Student: What surface does the binder cover on this target, the Peptidase M15C domain-containing protein from Peribacillus?

Target: MTVKLKTLLDRSEKNMGSGIHPVVKESALEMVKRAYQEGIFVQISAGYRSMEEQAKLYGQGRLGYIYDGKNYSDLSKPRVTNAMPGQSYHNYGLAIDYFIVSDDGKNAVWTVDAKWKRVAAIGKSLGFAWGGDWSSLKDYPHLDMTGGLTYSQLKAGTKPRLISKVNGTTPPATQVESDVIIKDTPAKDSGNQTIKSIQRTLNSRYNAKIDVDGYYIMFLIQKKL

Starting minibinder: MSLFEEIKTSPEKRKEYFEEFLLLKRVKTQGGDIKLTPEQEKRYDELKKAFKEYFPPVFEEVAKKGLNEEDGFDFVYAAMAHSDEALN

Co-folded model of the target and the binder:
Amino acid sequence: MTVKLKTLLDRSEKNMGSGIHPVVKESALEMVKRAYQEGIFVQISAGYRSMEEQAKLYGQGRLGYIYDGKNYSDLSKPRVTNAMPGQSYHNYGLAIDYFIVSDDGKNAVWTVDAKWKRVAAIGKSLGFAWGGDWSSLKDYPHLDMTGGLTYSQLKAGTKPRLISKVNGTTPPATQVESDVIIKDTPAKDSGNQTIKSIQRTLNSRYNAKIDVDGYYIMFLIQKKL
Amino acid sequence: MSLFEEIKTSPEKRKEYFEEFLLLKRVKTQGGDIKLTPEQEKRYDELKKAFKEYFPPVFEEVAKKGLNEEDGFDFVYAAMAHSDEALN
Repeated sequence: MTVKLKTLLDRSEKNMGSGIHPVVKESALEMVKRAYQEGIFVQISAGYRSMEEQAKLYGQGRLGYIYDGKNYSDLSKPRVTNAMPGQSYHNYGLAIDYFIVSDDGKNAVWTVDAKWKRVAAIGKSLGFAWGGDWSSLKDYPHLDMTGGLTYSQLKAGTKPRLISKVNGTTPPATQVESDVIIKDTPAKDSGNQTIKSIQRTLNSRYNAKIDVDGYYIMFLIQKKL
Repeated sequence: MSLFEEIKTSPEKRKEYFEEFLLLKRVKTQGGDIKLTPEQEKRYDELKKAFKEYFPPVFEEVAKKGLNEEDGFDFVYAAMAHSDEALN
């Protein structure tokens, strides 16, 4: 039984949440529709994630994580993100994750192949940037429309101007002026000695050339998203 | 050739398989209505084991310091993502 387009659109809309940017939502649903017309079954698995939801996710698989006065630590669940609240384009409604799914819509088809790249090409034609194009480790599910803003600029309250390409004609991009560099100051943690020890091991044994700062490095890698 | 041997001997396959591991993990943790098949679960476990075997000093240090396996994989991620040259 082939999954219905409406099922994929309904799941995708639900998964994107009400905080998703309207242009991102419209573009994501159009991507799902266009892929379906080519026989490629796509579901959006994530979209908007509030700061509190991000704190819950960040706390999974971690000990001692307190955000806004609440303990979000949960060692009973697997670790799913290295982004703290405000450190993800999902927190601003500007990113989505997609999967190619089986004909019945129940399982992921994760072999990165022509279908994944074709869906990404459709997404890029609609204005998305694709994590499969990163020069470092690729994030094939990841698509974003940041309007050229970093998450530090978004954290400061700068709003992107996004132009829908769904109908094929897009006005010239409106410039987004952002002269303010947000100082992204992590919590007052000056660095954990155990983390520093492991960072040294990565450098000495694997020539990783990472900062030995005692802080999780995923924050810096995610800034390049 | 075994999965571990490919990871051990080919930087290109190592990167490709780590990207596959991350994709499978994304589905397991954030797939919602989308599930891994039993074969995909086995593949995830095989990749996980192979990368632990490729980075024993990291996981030994993690265990000594009272950190968990997920902390170990965070450090592996940083190494794999920071520079392709770091792993040649």

Tutor: Its second helix and the following loop cover the target's aromatic Phe99 and Trp110, acidic Asp97 and Asp139, and nearby loops. Later helices reach the target's Arg79 and a hydrophobic patch around Ile198. All structures and outcomes here are model predictions, so experiments could disagree. Substituted residues always belong to the binder, and the partners they touch to the target.

Student: The first trial makes Gln40Leu, Glu61Gln and Phe75Leu. Gln40 hydrogen-bonds to Ala108's backbone, Glu61 to Ser197, and Phe75 rests on Ile195, Ile198, Gln199 and Leu202. What happens?

Tutor: Predicted binding is essentially unchanged, so the start remains the running best. Leu40 loses the hydrogen bond, Gln61 adds one to Thr201, and Leu75 trades Gln199 and Leu202 for Tyr216. Gains and losses may cancel.

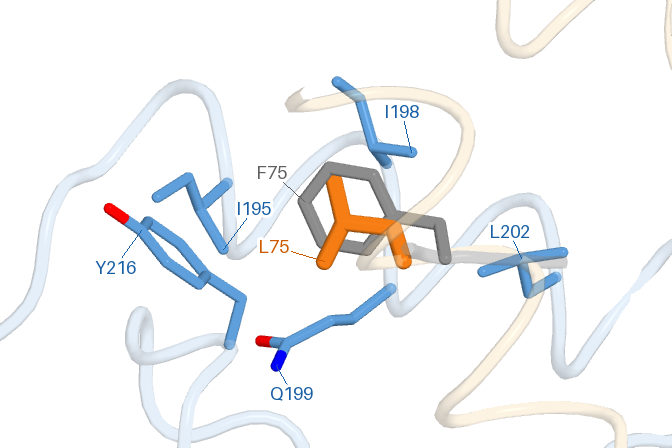
Phe75Leu beside Ile195, Ile198, Leu202 and Tyr216, with the old side chain gray, the new orange and target residues blue. Dashes in these pictures mark polar contacts in a single prediction; the text follows the consensus of the predictions, so the two can differ.

Student: What about Phe75Leu with Gly32Lys and Glu70Gly? Gly32, in a loop, has no steady partner, and Glu70 leans on Arg79.

Tutor: This design ranks higher and becomes the running best. Lys32 reaches Asn15 and hydrogen-bonds to Ser45's backbone, Gly70's backbone bonds to Arg79, and Leu75 again touches Tyr216. The new hydrogen bonds may help, though no substitution is isolated.

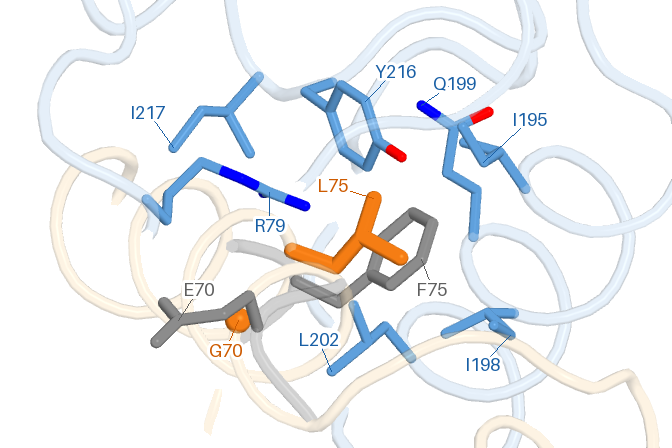
Phe75Leu and Glu70Gly near the target's Arg79, Ile198 and Tyr216.

Student: Next come Arg26Tyr, Asp71Gln and Leu75Phe. Arg26 forms salt bridges with Asp97 and Asp139, Asp71 binds Arg79 and Tyr216, and Leu75 sits against Ile195 and Ile198.

Tutor: Predicted binding is much weaker. Tyr26 hydrogen-bonds to Ser45 and Asp97, Gln71 merely touches Arg79, and Phe75 regains Leu202. Neutral side chains cannot replace the salt bridges, which probably explains the drop.

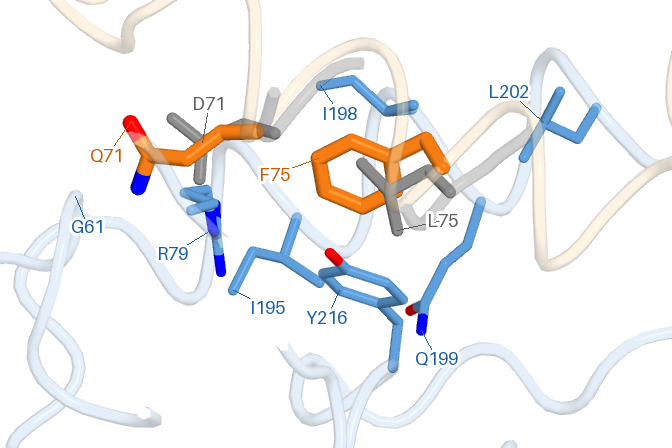
Leu75Phe and Asp71Gln with the target's Arg79, Leu202 and Tyr216.

Student: And Leu23Gln, Leu36Lys and Asn68Gly? Leu23 nestles among Phe99, Trp110, Trp116 and Pro141, Leu36 touches Trp110, and Asn68 bonds to Gly61's backbone.

Tutor: The variant ranks far lower. Gln23 loses Phe99 and Trp116 while gaining Tyr140, and Lys36 and Gly68 hold nothing steadily. Polar groups likely suit this aromatic surface poorly.

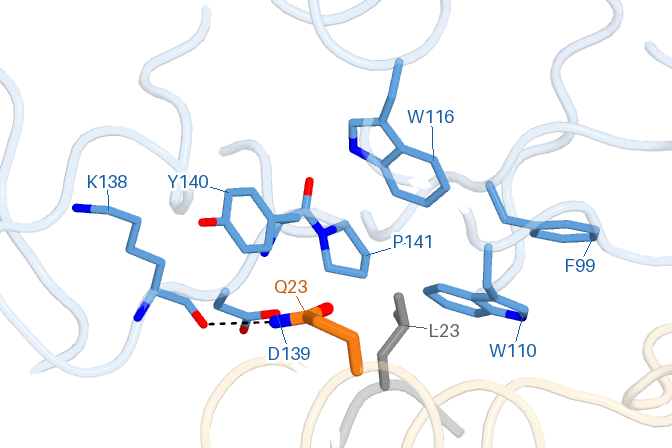
Leu23Gln among the target's Phe99, Trp110, Trp116 and Pro141.

Student: Suppose Leu36Lys joins Asp74Lys and Glu85Asp. Leu36 meets Trp110, Asp74 pairs with Arg62 and Arg79, and Glu85 has no regular contact.

Tutor: It underperforms badly in silico. Lys74 touches Asn82 and Tyr216 but loses the salt bridges, plausibly being repelled by the arginines. Lys36 again leaves Trp110, and Asp85 stays free.

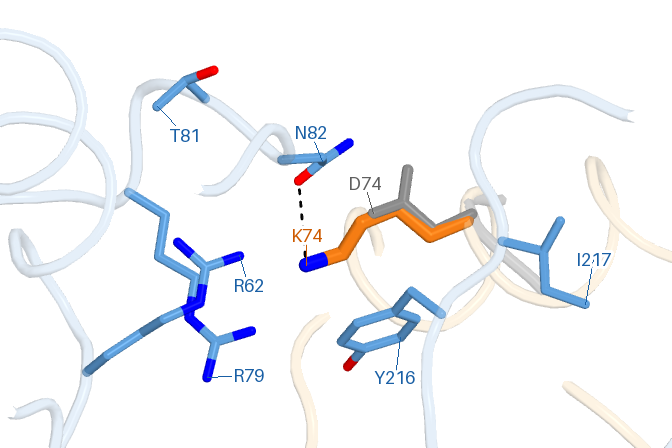
Asp74Lys near the target's Arg62, Arg79 and Asn82.

Student: How do Gln30Lys, Ala81Ser and His82Gln fare? Gln30 and His82 bond to the backbones of Val80 and Lys209 respectively, and Ala81 touches Leu137.

Tutor: Predicted binding is reduced. Both hydrogen bonds disappear, although Gln82 keeps Ile210 and Ser81 keeps Leu137. Lys30 also lands near Arg49, where like charges may repel.

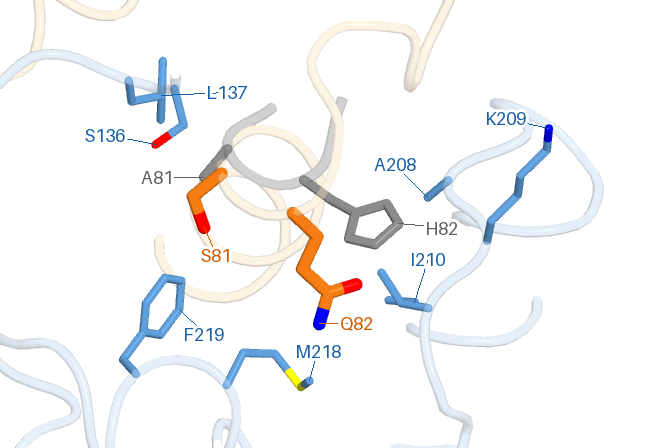
His82Gln and Ala81Ser beside the target's Leu137, Lys209 and Ile210.

Student: Now Lys15Asn, Glu19Tyr and Phe55Tyr. Lys15 bonds to the backbones of Ser135 and Ser136, Glu19 to that of Lys138, and Phe55 lies on Leu202 and Tyr206.

Tutor: This one is predicted to bind more weakly. Tyr55 keeps its partners, but Asn15 disengages, and Tyr19 touches Lys138 and Tyr140 without the hydrogen bond. A looser grip on that target loop is a likely cause.

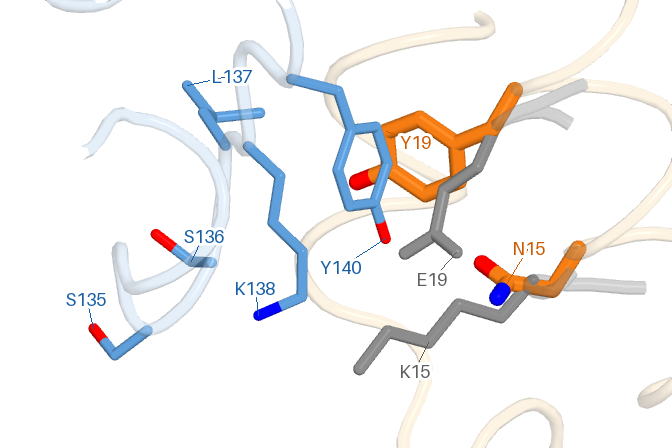
Glu19Tyr and Lys15Asn along the target's loop from Ser135 to Tyr140.

Student: What of Glu19Trp, Lys25Glu and Asp33Thr? Glu19 holds Lys138's backbone, Lys25 grazes Arg79, and Asp33 forms a salt bridge with Arg11.

Tutor: The design ranks much lower. Its placement is too uncertain to read contacts from, so blaming tryptophan's bulk or Asp33's lost charge would be guesswork.

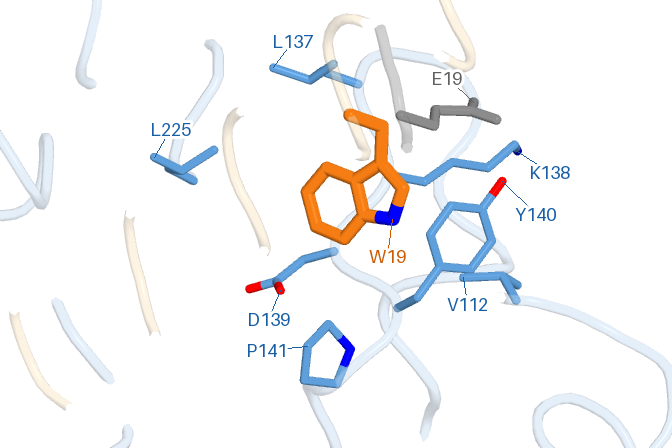
Glu19Trp with the target's Leu137, Lys138 and Tyr140.

Student: Then Lys32His, Leu67Phe and Leu87Ile? Lys32 meets Asn15 and Ser45, while the loop residues Leu67 and Leu87 touch Thr194 and Tyr206 respectively.

Tutor: Predicted binding is far weaker. Again no reliable arrangement emerges, leaving the cause unexplained.

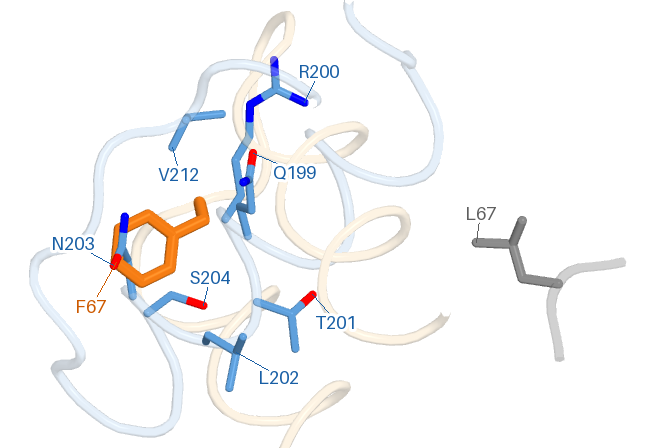
Leu67Phe, with the variant laid onto the earlier design's pose, near the target's Gln199, Arg200 and Asn203.

Student: Consider Leu23Lys, Arg26Tyr and Tyr77Phe. Leu23 occupies the aromatic patch, Arg26 pairs with Asp97 and Asp139, and Tyr77 contacts Leu137.

Tutor: They underperform heavily in silico, with no trustworthy binding position. A polar residue 23 and Tyr26 each featured in earlier losses, which makes both suspects.

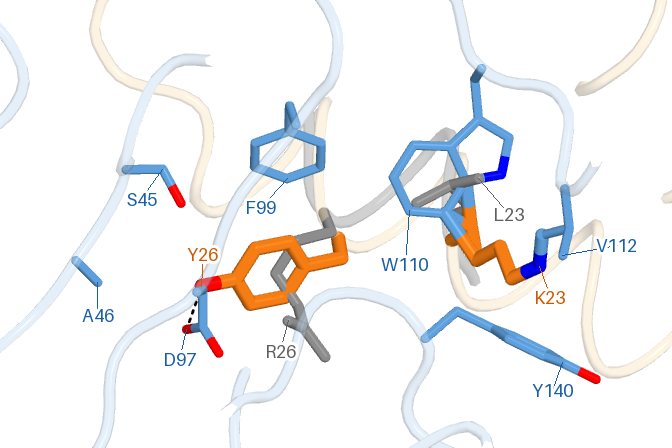
Arg26Tyr and Leu23Lys near the target's Asp97, Phe99 and Trp110.

Student: What about Arg26Lys, Val27Met and Pro56Ser? Arg26 has those salt bridges, Val27 touches Phe99 and Ala108, and Pro56 just brushes Tyr206.

Tutor: The design is predicted to bind more tightly and takes over as the running best. Lys26 keeps the salt bridges and adds Pro141, Met27 extends to Trp110, and Ser56 stays peripheral. Fuller hydrophobic contact with the charge preserved may explain it.

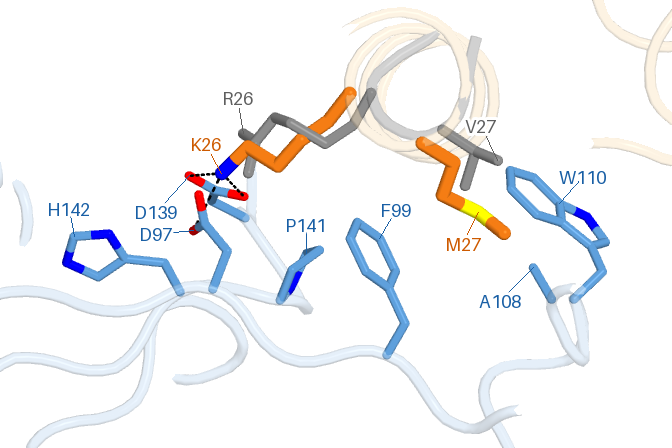
Arg26Lys and Val27Met with the target's Asp97, Phe99, Trp110 and Asp139.

Student: Next are Glu61Gln, Gly70Glu and Met80Val. Glu61 bonds to Ser197 and Thr201, Gly70's backbone to Arg79, and Met80 touches Leu137.

Tutor: Predicted binding is sharply reduced. All those contacts survive, so they explain little, though the binder's Asn68 loses a hydrogen bond to Arg79.

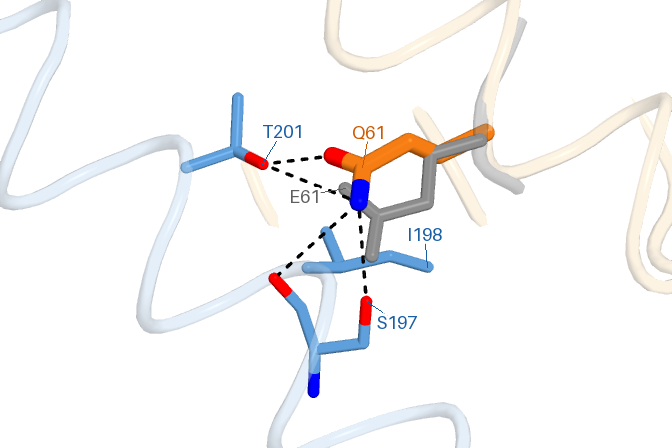
Glu61Gln beside the target's Ser197, Ile198 and Thr201.

Student: And Gly70Glu with Pro57Asp and Asp74Asn? Gly70 and Asp74 engage Arg79, Asp74 also pairs with Arg62, and Pro57 touches Arg205.

Tutor: That combination ranks far lower. Asp57 gains a salt bridge to Arg205, but Asn74 forfeits those to the arginines and Glu70 lacks the backbone bond. As with Asp74Lys, removing the negative charge looks costly, though Gly70Glu may share the blame.

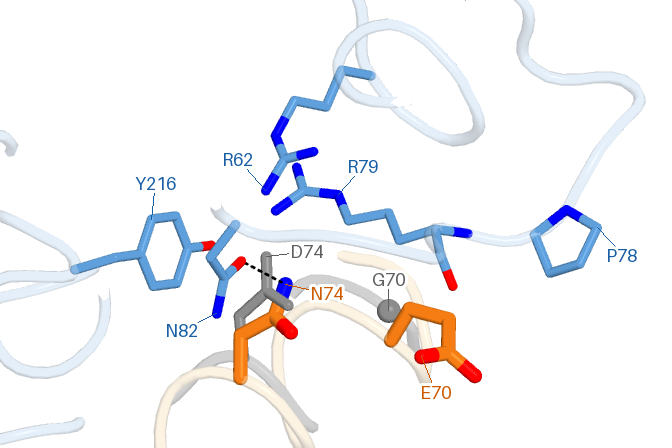
Asp74Asn and Gly70Glu near the target's Arg62, Arg79 and Asn82.

Student: How about Glu61Gln, Leu75Ala and Asp84Ala? Glu61 holds Ser197 and Thr201, Leu75 sits on Ile198 and Tyr216, and Asp84 skims Ser135.

Tutor: Much weaker binding is predicted, and the binder shifts. Gln61 loses its partners, and both alanines make only glancing contact. Gln61 kept its bonds in earlier trials, so I suspect alanine is too small at 75.

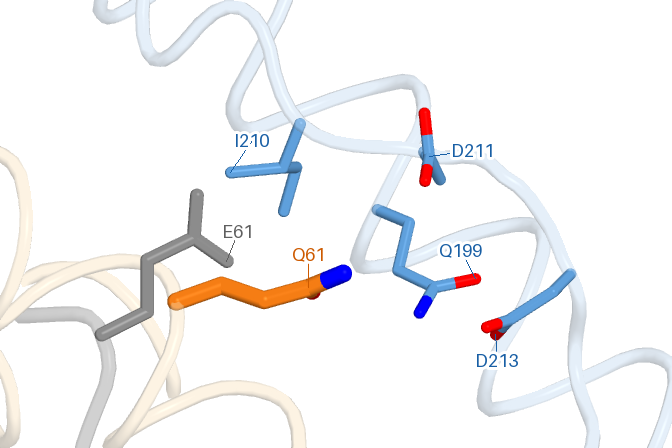
Glu61Gln, with the old binder laid onto the new pose, near the target's Gln199, Ile210 and Asp211.

Student: What do Glu19Leu, Val76Ile and Tyr77Trp do? Glu19 contacts Leu137 and Lys138, Val76 has no steady partner, and Tyr77 touches Leu137.

Tutor: The result ranks much lower. Trp77 adds Ile221 and Ile76 grazes Leu202, but Leu19 loses Lys138. Every replacement of Glu19 has accompanied a loss, suggesting its backbone hydrogen bond matters.

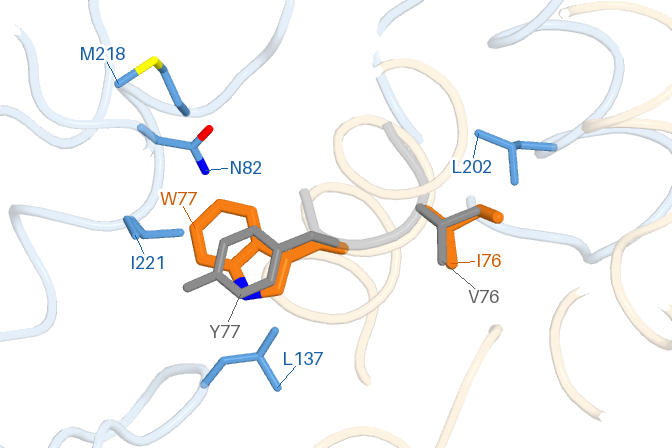
Tyr77Trp and Val76Ile with the target's Leu137, Leu202 and Ile221.

Student: Now Glu20Leu, Leu23Val and Glu85Leu. Glu20 hydrogen-bonds to Trp110, Leu23 touches Trp116 and Pro141, and Glu85 is unengaged.

Tutor: This variant outperforms the running best in silico and replaces it. Leu20 lies against Trp110 without the hydrogen bond, Val23 meets Trp110, Tyr140 and Pro141, and Leu85 stays free. Unlike glutamine or lysine, valine keeps position 23 nonpolar, which probably suits these rings.

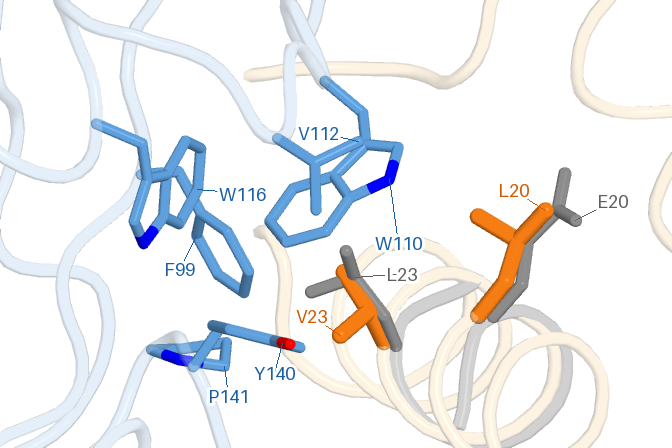
Leu23Val and Glu20Leu against the target's Trp110, Tyr140 and Pro141.

Student: And Thr29Val, Ile34Val and Ala79Glu? Thr29 touches Val80, Ile34 spans Phe99, Val101 and Lys106 through Ala108, and Ala79 meets Leu202 and Ile210.

Tutor: Predicted binding is about the same, so the running best stands. The binder shifts: Val29 keeps Val80, Val34 loses Phe99 and Lys106, and Glu79 meets Met218 instead. A new hydrogen bond from the binder's Gln30 to Asp97 may compensate.

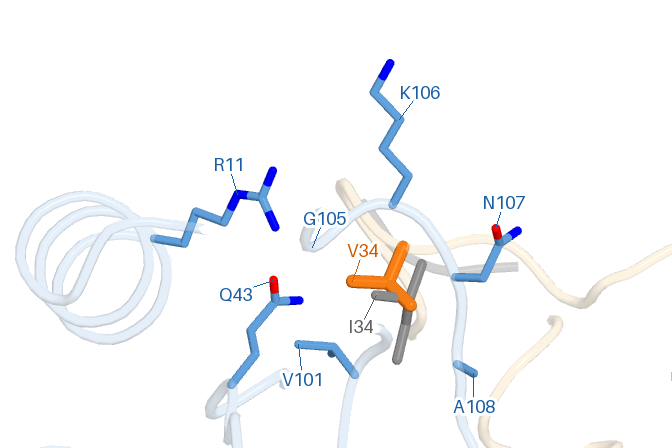
Ile34Val beside the target's Val101, Asn107 and Ala108.

Student: Which design is best overall?

Tutor: The one from the Glu20Leu trial, which ranks far higher than the start. It carries Glu20Leu, Leu23Val, Arg26Lys, Val27Met, Gly32Lys, Pro56Ser, Glu70Gly, Phe75Leu and Glu85Leu.

Final sequence: MSLFEEIKTSPEKRKEYFELFLVLKKMKTQGKDIKLTPEQEKRYDELKKAFKEYFSPVFEEVAKKGLNEGDGFDLVYAAMAHSDLALN

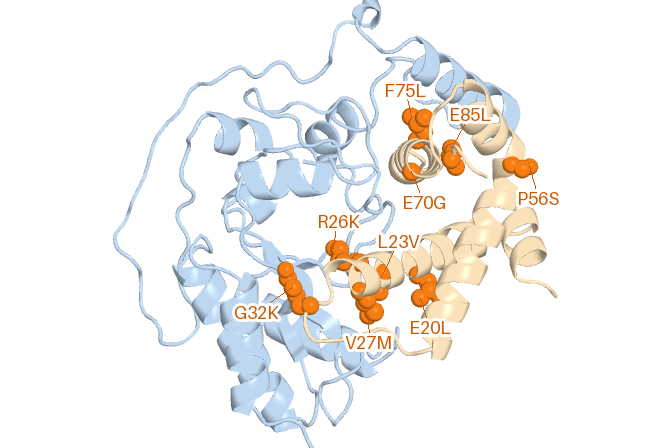
The final complex, with the target pale blue, the binder pale orange and side chains that differ from the start as orange spheres.

Student: So what does this target want from a binder?

Tutor: Substitutions came in groups, so each preference is an inference. The predictions favor nonpolar side chains at binder positions 20, 23 and 27, covering the target's Trp110 and its neighbors, and leucine at 75 against Ile198 and Tyr216. They favor matched charges: lysine or arginine at 26 for the target's Asp97 and Asp139, and aspartates at 71 and 74 for its arginines. The binder's Lys15, Glu19 and Gly70 seem worth keeping for their hydrogen bonds. Avoid polar residues at 23, lysine at 36, alanine at 75, and neutralizing or reversing the charges at 26, 71 and 74.